The target was the antitoxin component of a HicB-family toxin-antitoxin system from Parasutterella.

Target sequence: MEFSMFTYPAKITKDGDFFLVSFRDFYGNEPVTQGQTYEEALSMASDWLLSEATIALDDKEKLPKASPAKKGEVLIRMPLSAQIKLRLLYEMIDQSVSGSELARRMNIKRPSVQNIIKADHATKIDTLQRAFNALGKELVVELR

Starting minibinder sequence: SEIEEFLEELREEEPGTPVLAEYGDRYFHAYLDENGEAVFFDGQTMKKITEDEFREKAEKALQ

Co-folded model of the target and the binder:
Amino acid sequence: MEFSMFTYPAKITKDGDFFLVSFRDFYGNEPVTQGQTYEEALSMASDWLLSEATIALDDKEKLPKASPAKKGEVLIRMPLSAQIKLRLLYEMIDQSVSGSELARRMNIKRPSVQNIIKADHATKIDTLQRAFNALGKELVVELR
Amino acid sequence: SEIEEFLEELREEEPGTPVLAEYGDRYFHAYLDENGEAVFFDGQTMKKITEDEFREKAEKALQ
Repeated sequence: MEFSMFTYPAKITKDGDFFLVSFRDFYGNEPVTQGQTYEEALSMASDWLLSEATIALDDKEKLPKASPAKKGEVLIRMPLSAQIKLRLLYEMIDQSVSGSELARRMNIKRPSVQNIIKADHATKIDTLQRAFNALGKELVVELR
Repeated sequence: SEIEEFLEELREEEPGTPVLAEYGDRYFHAYLDENGEAVFFDGQTMKKITEDEFREKAEKALQ
């Protein structure tokens, strides 16, 4: 269930020499990226989602709710680290916990919390667990 | 079988248009290239896989 929270359906349509990618949860049928091959278009779709996640983390806002795939769509993922950081941000939003308050609960400085929720910052998994524990939650590991 | 139903749907689809398969908590998709040949992907890794790899992983997911 939460795994699918950050997995979005995309339509990939061949148009001349390119495979165009659209995400109806973001901009409907408007293409947002493309590739010269189907495989490149998949890679570009994942990169595009990561860029949106990066913006959402920076702006401290939720992404659109992910829809189930329709016929003709495929499911696109972003890196797991971005998914975990978005989940943390969402929990902070849902509990109305600011970065300053999270920093206080974790007994760390506020700039350190900003790094925890930045997509391109390497954050140790134990640090992420401490952040979730400070929100009354626990990360659970499961292999599929 | 669900796998044969998916492959039948794929064979009837237009080249370049993907067909999605969801088996338990696993996702796969495939499309027909310009020569009518099927190209398969593991939805979790987003990497291209062979038909044999698809069948093996899909059968396991359906157990």

All structures and outcomes described here were computed predictions, and none was tested experimentally.

Trial 1 made two substitutions in the starting binder, p.Leu20His and p.Tyr27Met. The original residues, on the first and second strands, both rested against target Leu75. The variant came out behind in the prediction, so the starting design remained the parent, the best design so far. No reliable binding pose emerged. Leu75 may need the nonpolar cover of leucine and an aromatic ring, although neither change was tested alone.

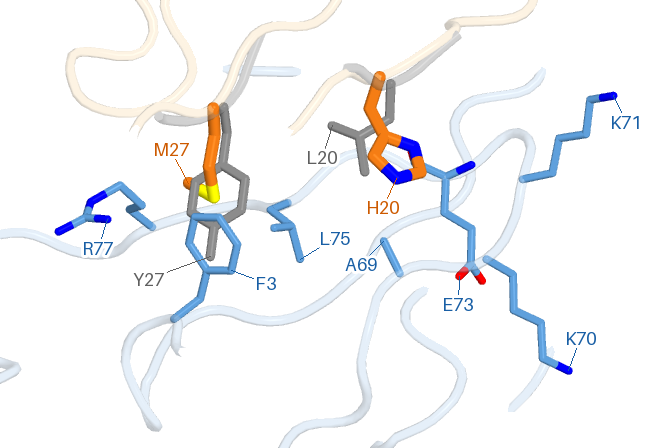
Binder p.Leu20His and p.Tyr27Met near target Phe3 and Leu75, with old side chains in gray, new ones in orange and target residues in blue. Here and below, any dashes link polar atoms that lie close in one sampled model; some don't hold up in repeat predictions, and the text doesn't count them.

Trial 2 changed adjacent binder loop residues with p.Gly43Val and p.Gln44Asn. Gly43 only grazed target Arg77, while Gln44 made a backbone hydrogen bond to it. The modelled interaction got stronger, and this variant became the parent. Val43 packed against target Leu75 and Arg77, and Asn44 kept the hydrogen bond. Elsewhere, binder Pro18 traded target Tyr38 for Gly72, and binder Met46 lost target Leu42. Valine plausibly supplied nonpolar surface that glycine lacked.

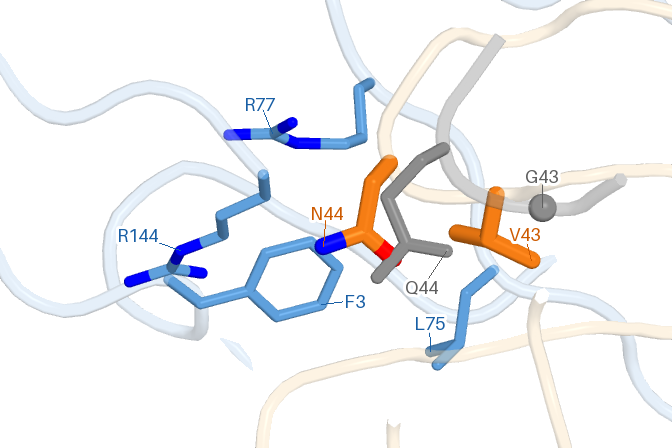
Binder p.Gly43Val and p.Gln44Asn beside target Phe3, Leu75 and Arg77.

Trial 3 introduced p.Met46Gln on the binder's fourth strand, where methionine lay against target Ile76 and Arg77. The substitution was predicted to be beneficial and was carried forward. Glutamine gave up Ile76, stayed against Arg77 and hydrogen-bonded to target Ser46. In this parent, the amide's new bond may have outweighed the lost packing.

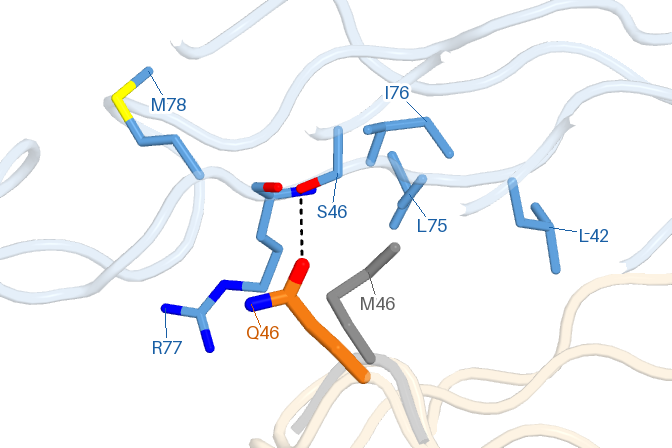
Binder p.Met46Gln with target Ser46, Ile76 and Arg77.

Trial 4 combined p.Leu20Ala and p.Tyr27Trp. Both original residues touched target Leu75, and Tyr27 now also reached target Phe3. This pair came out far behind the parent in the prediction, and the binder could not be placed with confidence. A larger ring apparently could not make up for a shortened neighbor, or was itself too bulky.

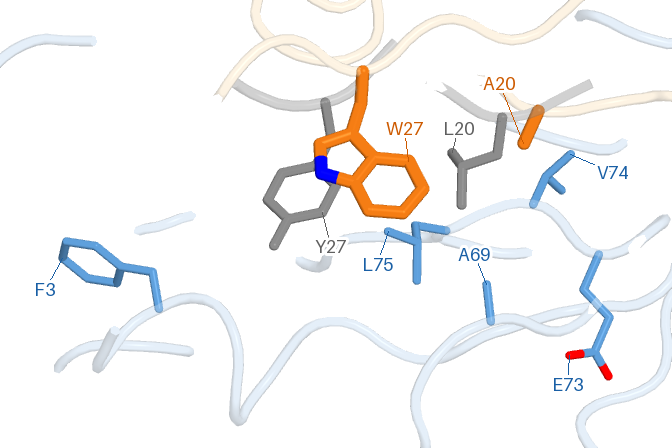
Binder p.Leu20Ala and p.Tyr27Trp around target Phe3 and Leu75.

Trial 5 tested p.Glu13Leu with p.Lys48Arg. Binder Glu13, in a loop, brushed target Lys71, while Lys48, on the fourth strand, packed and formed a salt bridge with target Glu39. The modelled interaction got much weaker. Leu13 had no persistent target contact, and Arg48 retained the salt bridge without the packing. Either that lost fit or the removal of a negative charge near Lys71 could have been responsible.

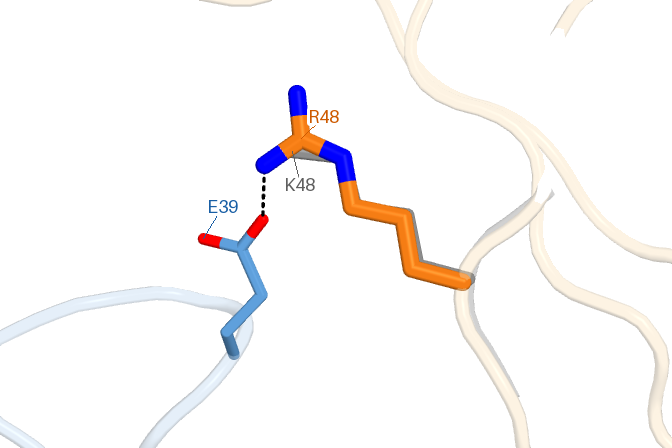
Binder p.Lys48Arg opposite target Glu39.

In trial 6, p.Val43Gln replaced the loop valine that sat against target Leu75 and Arg77. It was predicted to be deleterious, so valine stayed. Gln43 hydrogen-bonded to the Leu75 backbone and made a backbone hydrogen bond with Arg77, but the packing disappeared. Target Arg144 lost its salt bridge with binder Asp25, while its backbone gained a hydrogen bond from binder Arg26. Because polar groups must shed water to pair, the added bonds may not have repaid those losses.

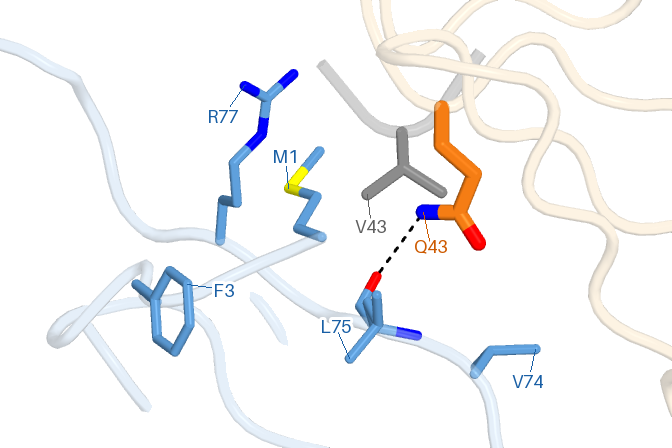
Binder p.Val43Gln next to target Leu75 and Arg77.

Trial 7 paired p.Tyr31Ile with p.Asn44Ser. Binder Tyr31, on the second strand, leaned on target Tyr38, and Asn44 touched target Phe3 besides making its backbone bond to Arg77. The prediction put the variant far behind. Ile31 still met Tyr38, but Ser44 lost both interactions and scarcely reached Arg77. A loosened loop was a likely cause, though removing the aromatic ring at position 31 may have contributed.

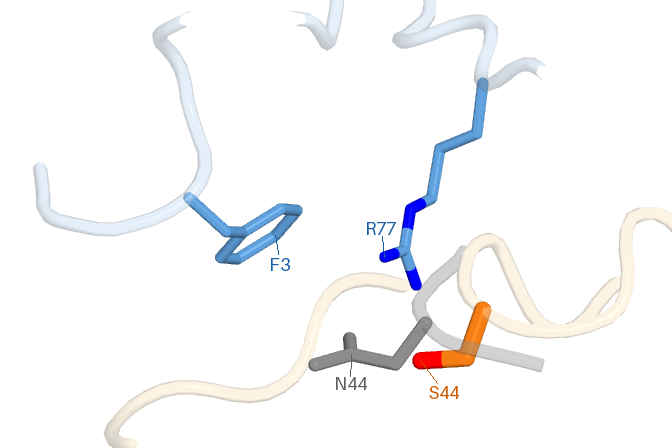
Binder p.Asn44Ser with target Phe3 and Arg77.

Trial 8 made p.Arg11Gln, at a helix position without steady target contact, and p.Val43Gly, where valine met target Leu75 and Arg77. Together they were predicted to be strongly deleterious. Gly43 only skimmed Arg77. Binder Lys48 also lost its packing with target Glu39, while binder Pro18 regained target Tyr38. The result fitted a need for nonpolar bulk at position 43, although an effect of Gln11 could not be excluded.

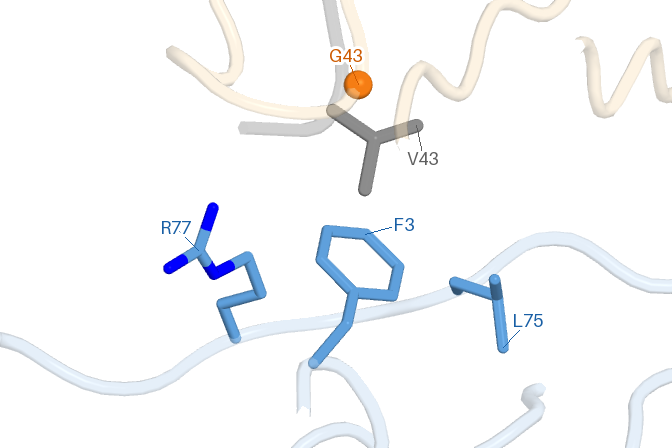
Binder p.Val43Gly near target Phe3, Leu75 and Arg77.

Trial 9 brought together p.Tyr31Phe and p.Phe41Met. Both original rings contacted target Tyr38, and Phe41, on the third strand, also covered target Glu39 and Leu42. The modelled interaction became far weaker. Phe31 stayed on Tyr38, but Met41 kept only Leu42, and binder His29 lost its hydrogen bond and packing with Tyr38. Flexible methionine may have covered this target helix less well than a flat ring.

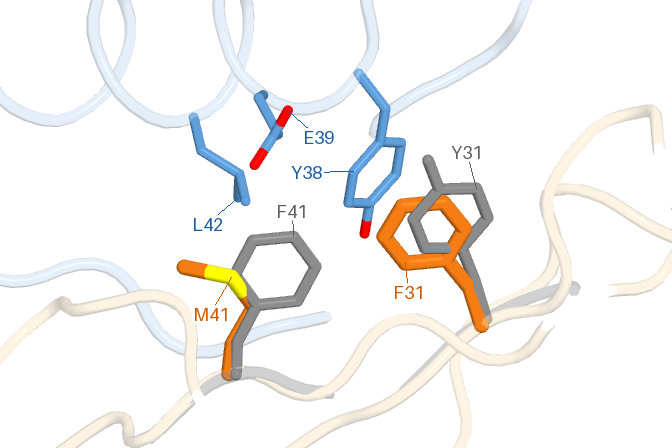
Binder p.Tyr31Phe and p.Phe41Met facing target Tyr38, Glu39 and Leu42.

Trial 10 applied p.Tyr31Arg alone to the residue resting on target Tyr38. It was predicted to be roughly neutral, and the parent was retained. Arg31 still touched Tyr38 and added a salt bridge to target Glu39, but binder His29 and Phe41 lost their contacts with Tyr38. The gain and losses may have cancelled.

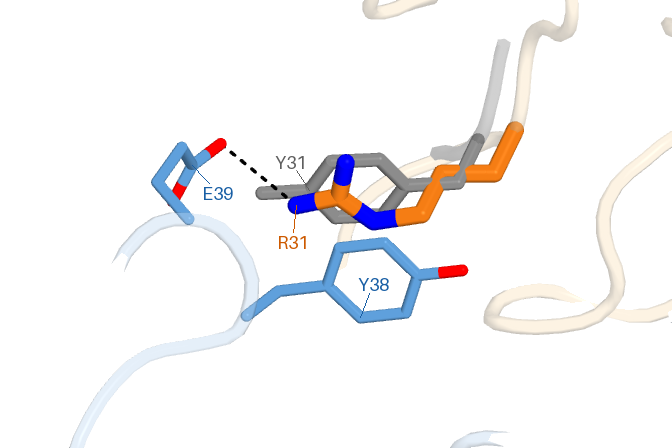
Binder p.Tyr31Arg beside target Tyr38 and Glu39.

Trial 11 used p.Glu13Asn and p.Lys48Tyr, replacing the glutamate at the fringe of target Lys71 and the lysine paired with target Glu39. The variant fell far behind in the prediction and had no dependable pose. Tyrosine could not supply a positive charge to Glu39, which offered one explanation, but as in trial 5, Glu13 had been removed too.

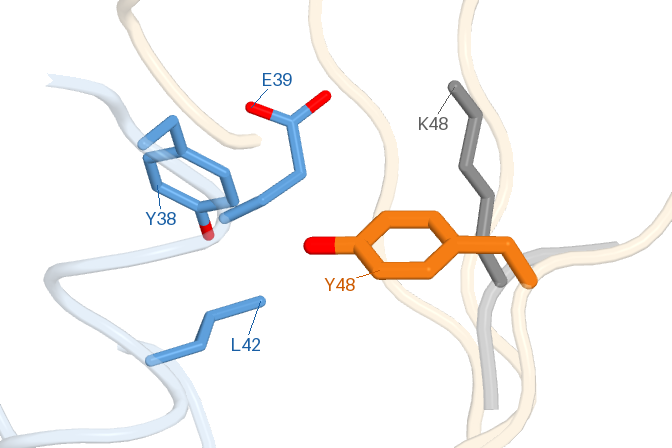
Binder p.Lys48Tyr with target Tyr38, Glu39 and Leu42.

Trial 12 joined p.Asp25Glu to p.His29Phe. Binder Asp25, in a loop, packed and formed a salt bridge with target Arg144. His29, on the second strand, hydrogen-bonded to target Tyr38 and nestled among Tyr38, Leu42 and Val74. The pair was predicted to be highly deleterious, leaving the binder's placement uncertain. Phenylalanine may have crowded the histidine's site, or the longer glutamate may have misplaced its charge.

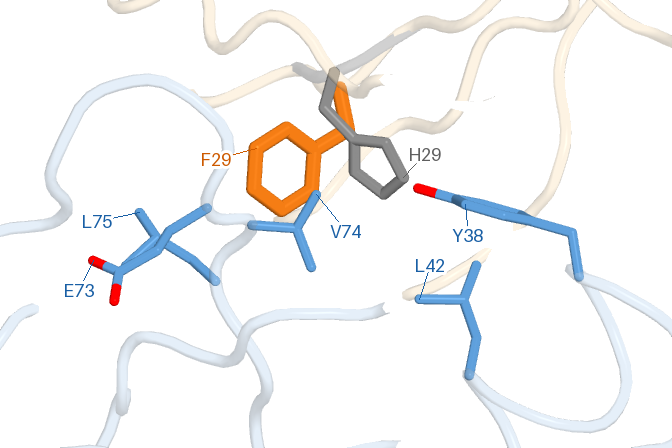
Binder p.His29Phe, overlaid on the parent's pose, among target Tyr38, Leu42 and Val74.

Trial 13 combined p.Tyr27Glu, at the ring touching target Phe3 and Leu75, with p.Lys48Arg, at the partner of target Glu39. The modelled interaction weakened greatly, and no trustworthy pose was found. A carboxylate probably suited that hydrophobic patch poorly, although Arg48 had also accompanied the setback in trial 5.

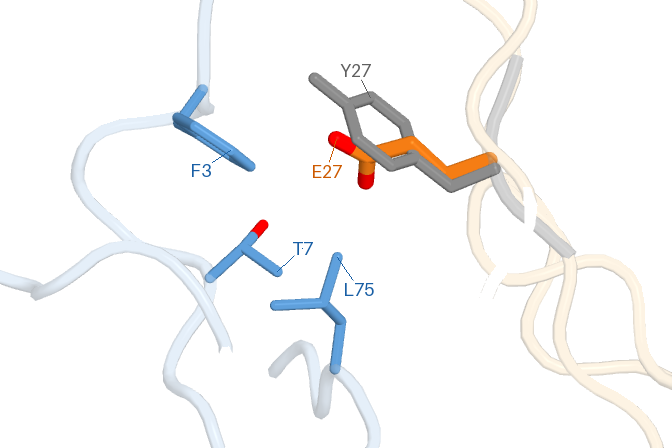
Binder p.Tyr27Glu near target Phe3, Thr7 and Leu75.

Trial 14 introduced p.Leu10Val and p.Gly16Tyr. Leu10, in the binder's helix, made no lasting target contact, and loop residue Gly16 just reached target Tyr38. The variant came out ahead in the prediction and became the parent. Val10 stayed off the interface, whereas Tyr16 packed against target Lys14, Phe19 and Tyr38. Binder His29 and Phe41 lost their Tyr38 contacts, so the new ring's broader coverage probably more than compensated, though it was not tested alone.

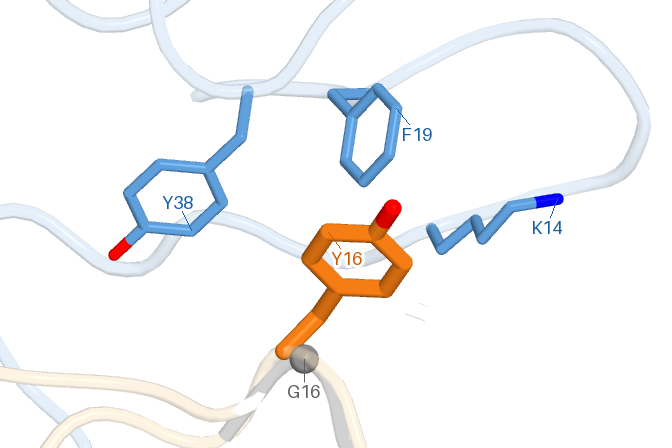
Binder p.Gly16Tyr with target Lys14, Phe19 and Tyr38.

Trial 15 tested p.Glu22Ala and p.His29Leu. Binder Glu22, on the first strand, touched target Met1, and His29 still contacted target Leu42 and Val74. A much weaker modelled interaction followed, without a reliable pose. Histidine's flat, polar ring may have mattered even without its bond to Tyr38, but the loss of Glu22 was another candidate.

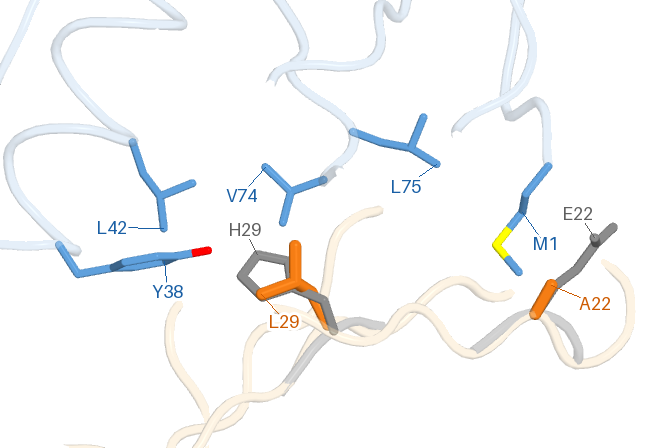
Binder p.Glu22Ala and p.His29Leu, overlaid on the parent's pose, near target Met1, Leu42 and Val74.

Trial 16 made p.Glu12Ala and p.Gln46Met. Helix residue Glu12 had no stable target contact, and Gln46 lay against target Arg77, by now without its bond to Ser46. The combination was predicted to be beneficial and was kept. Ala12 made no steady contact, while Met46 touched both target Ile76 and Arg77. With glutamine's hydrogen bond gone, nonpolar packing may have become the better option, which would reconcile this result with trial 3. Alternatively, alanine may have stabilized the binder's helix.

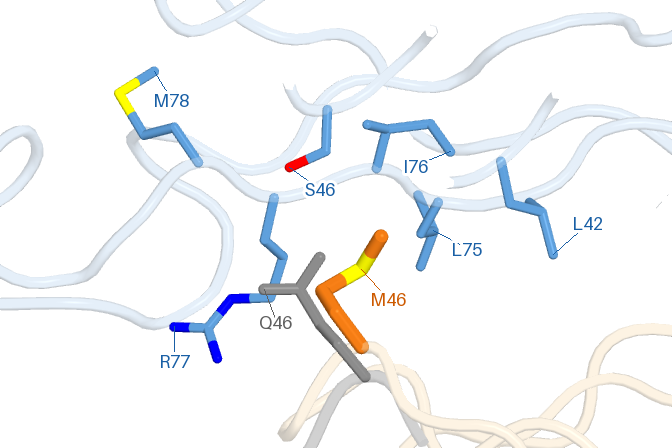
Binder p.Gln46Met beside target Ser46, Ile76 and Arg77.

The design from trial 16 was the best overall. It came out far ahead of the start in the prediction and had a confidently modelled interface. It carried p.Leu10Val, p.Glu12Ala, p.Gly16Tyr, p.Gly43Val and p.Gln44Asn, with position 46 restored to methionine.

Final sequence: SEIEEFLEEVRAEEPYTPVLAEYGDRYFHAYLDENGEAVFFDVNTMKKITEDEFREKAEKALQ

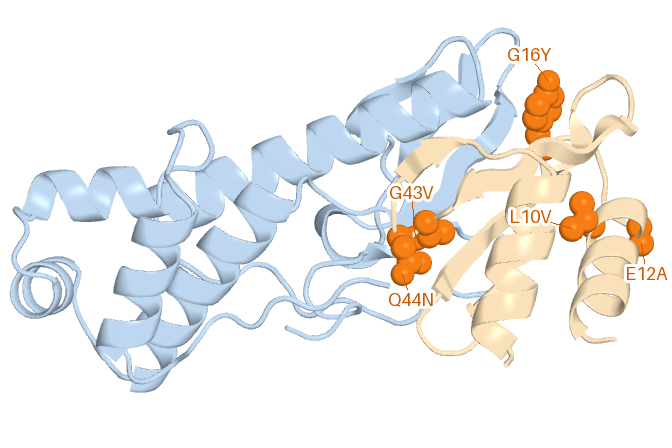
The final complex, with the target in pale blue, the binder in pale orange and side chains that differ from the start as orange spheres.

Taken together, the predictions favored nonpolar cover over the target's stretch from Val74 to Arg77, supplied by binder Pro18, Leu20, Tyr27, Val43 and Met46. Glutamine also served at position 46 when it reached target Ser46. Binder Asn44 added a backbone hydrogen bond to Arg77 and contact with target Phe3. Around target Phe19, Tyr38 and Leu42, the favored design placed rings at binder positions 16, 29, 31 and 41, although arginine was tolerated at 31. It also kept complementary charges, with binder Asp25 facing target Arg144 and binder Lys48 facing target Glu39.

The predictions argued most directly against exchanging the packing of binder Val43 for polar contacts. They also disfavored variants that disturbed the binder's Leu20 and Tyr27 pair, shortened Asn44, or replaced His29, Phe41 or Lys48, although each of those lessons rested on paired substitutions.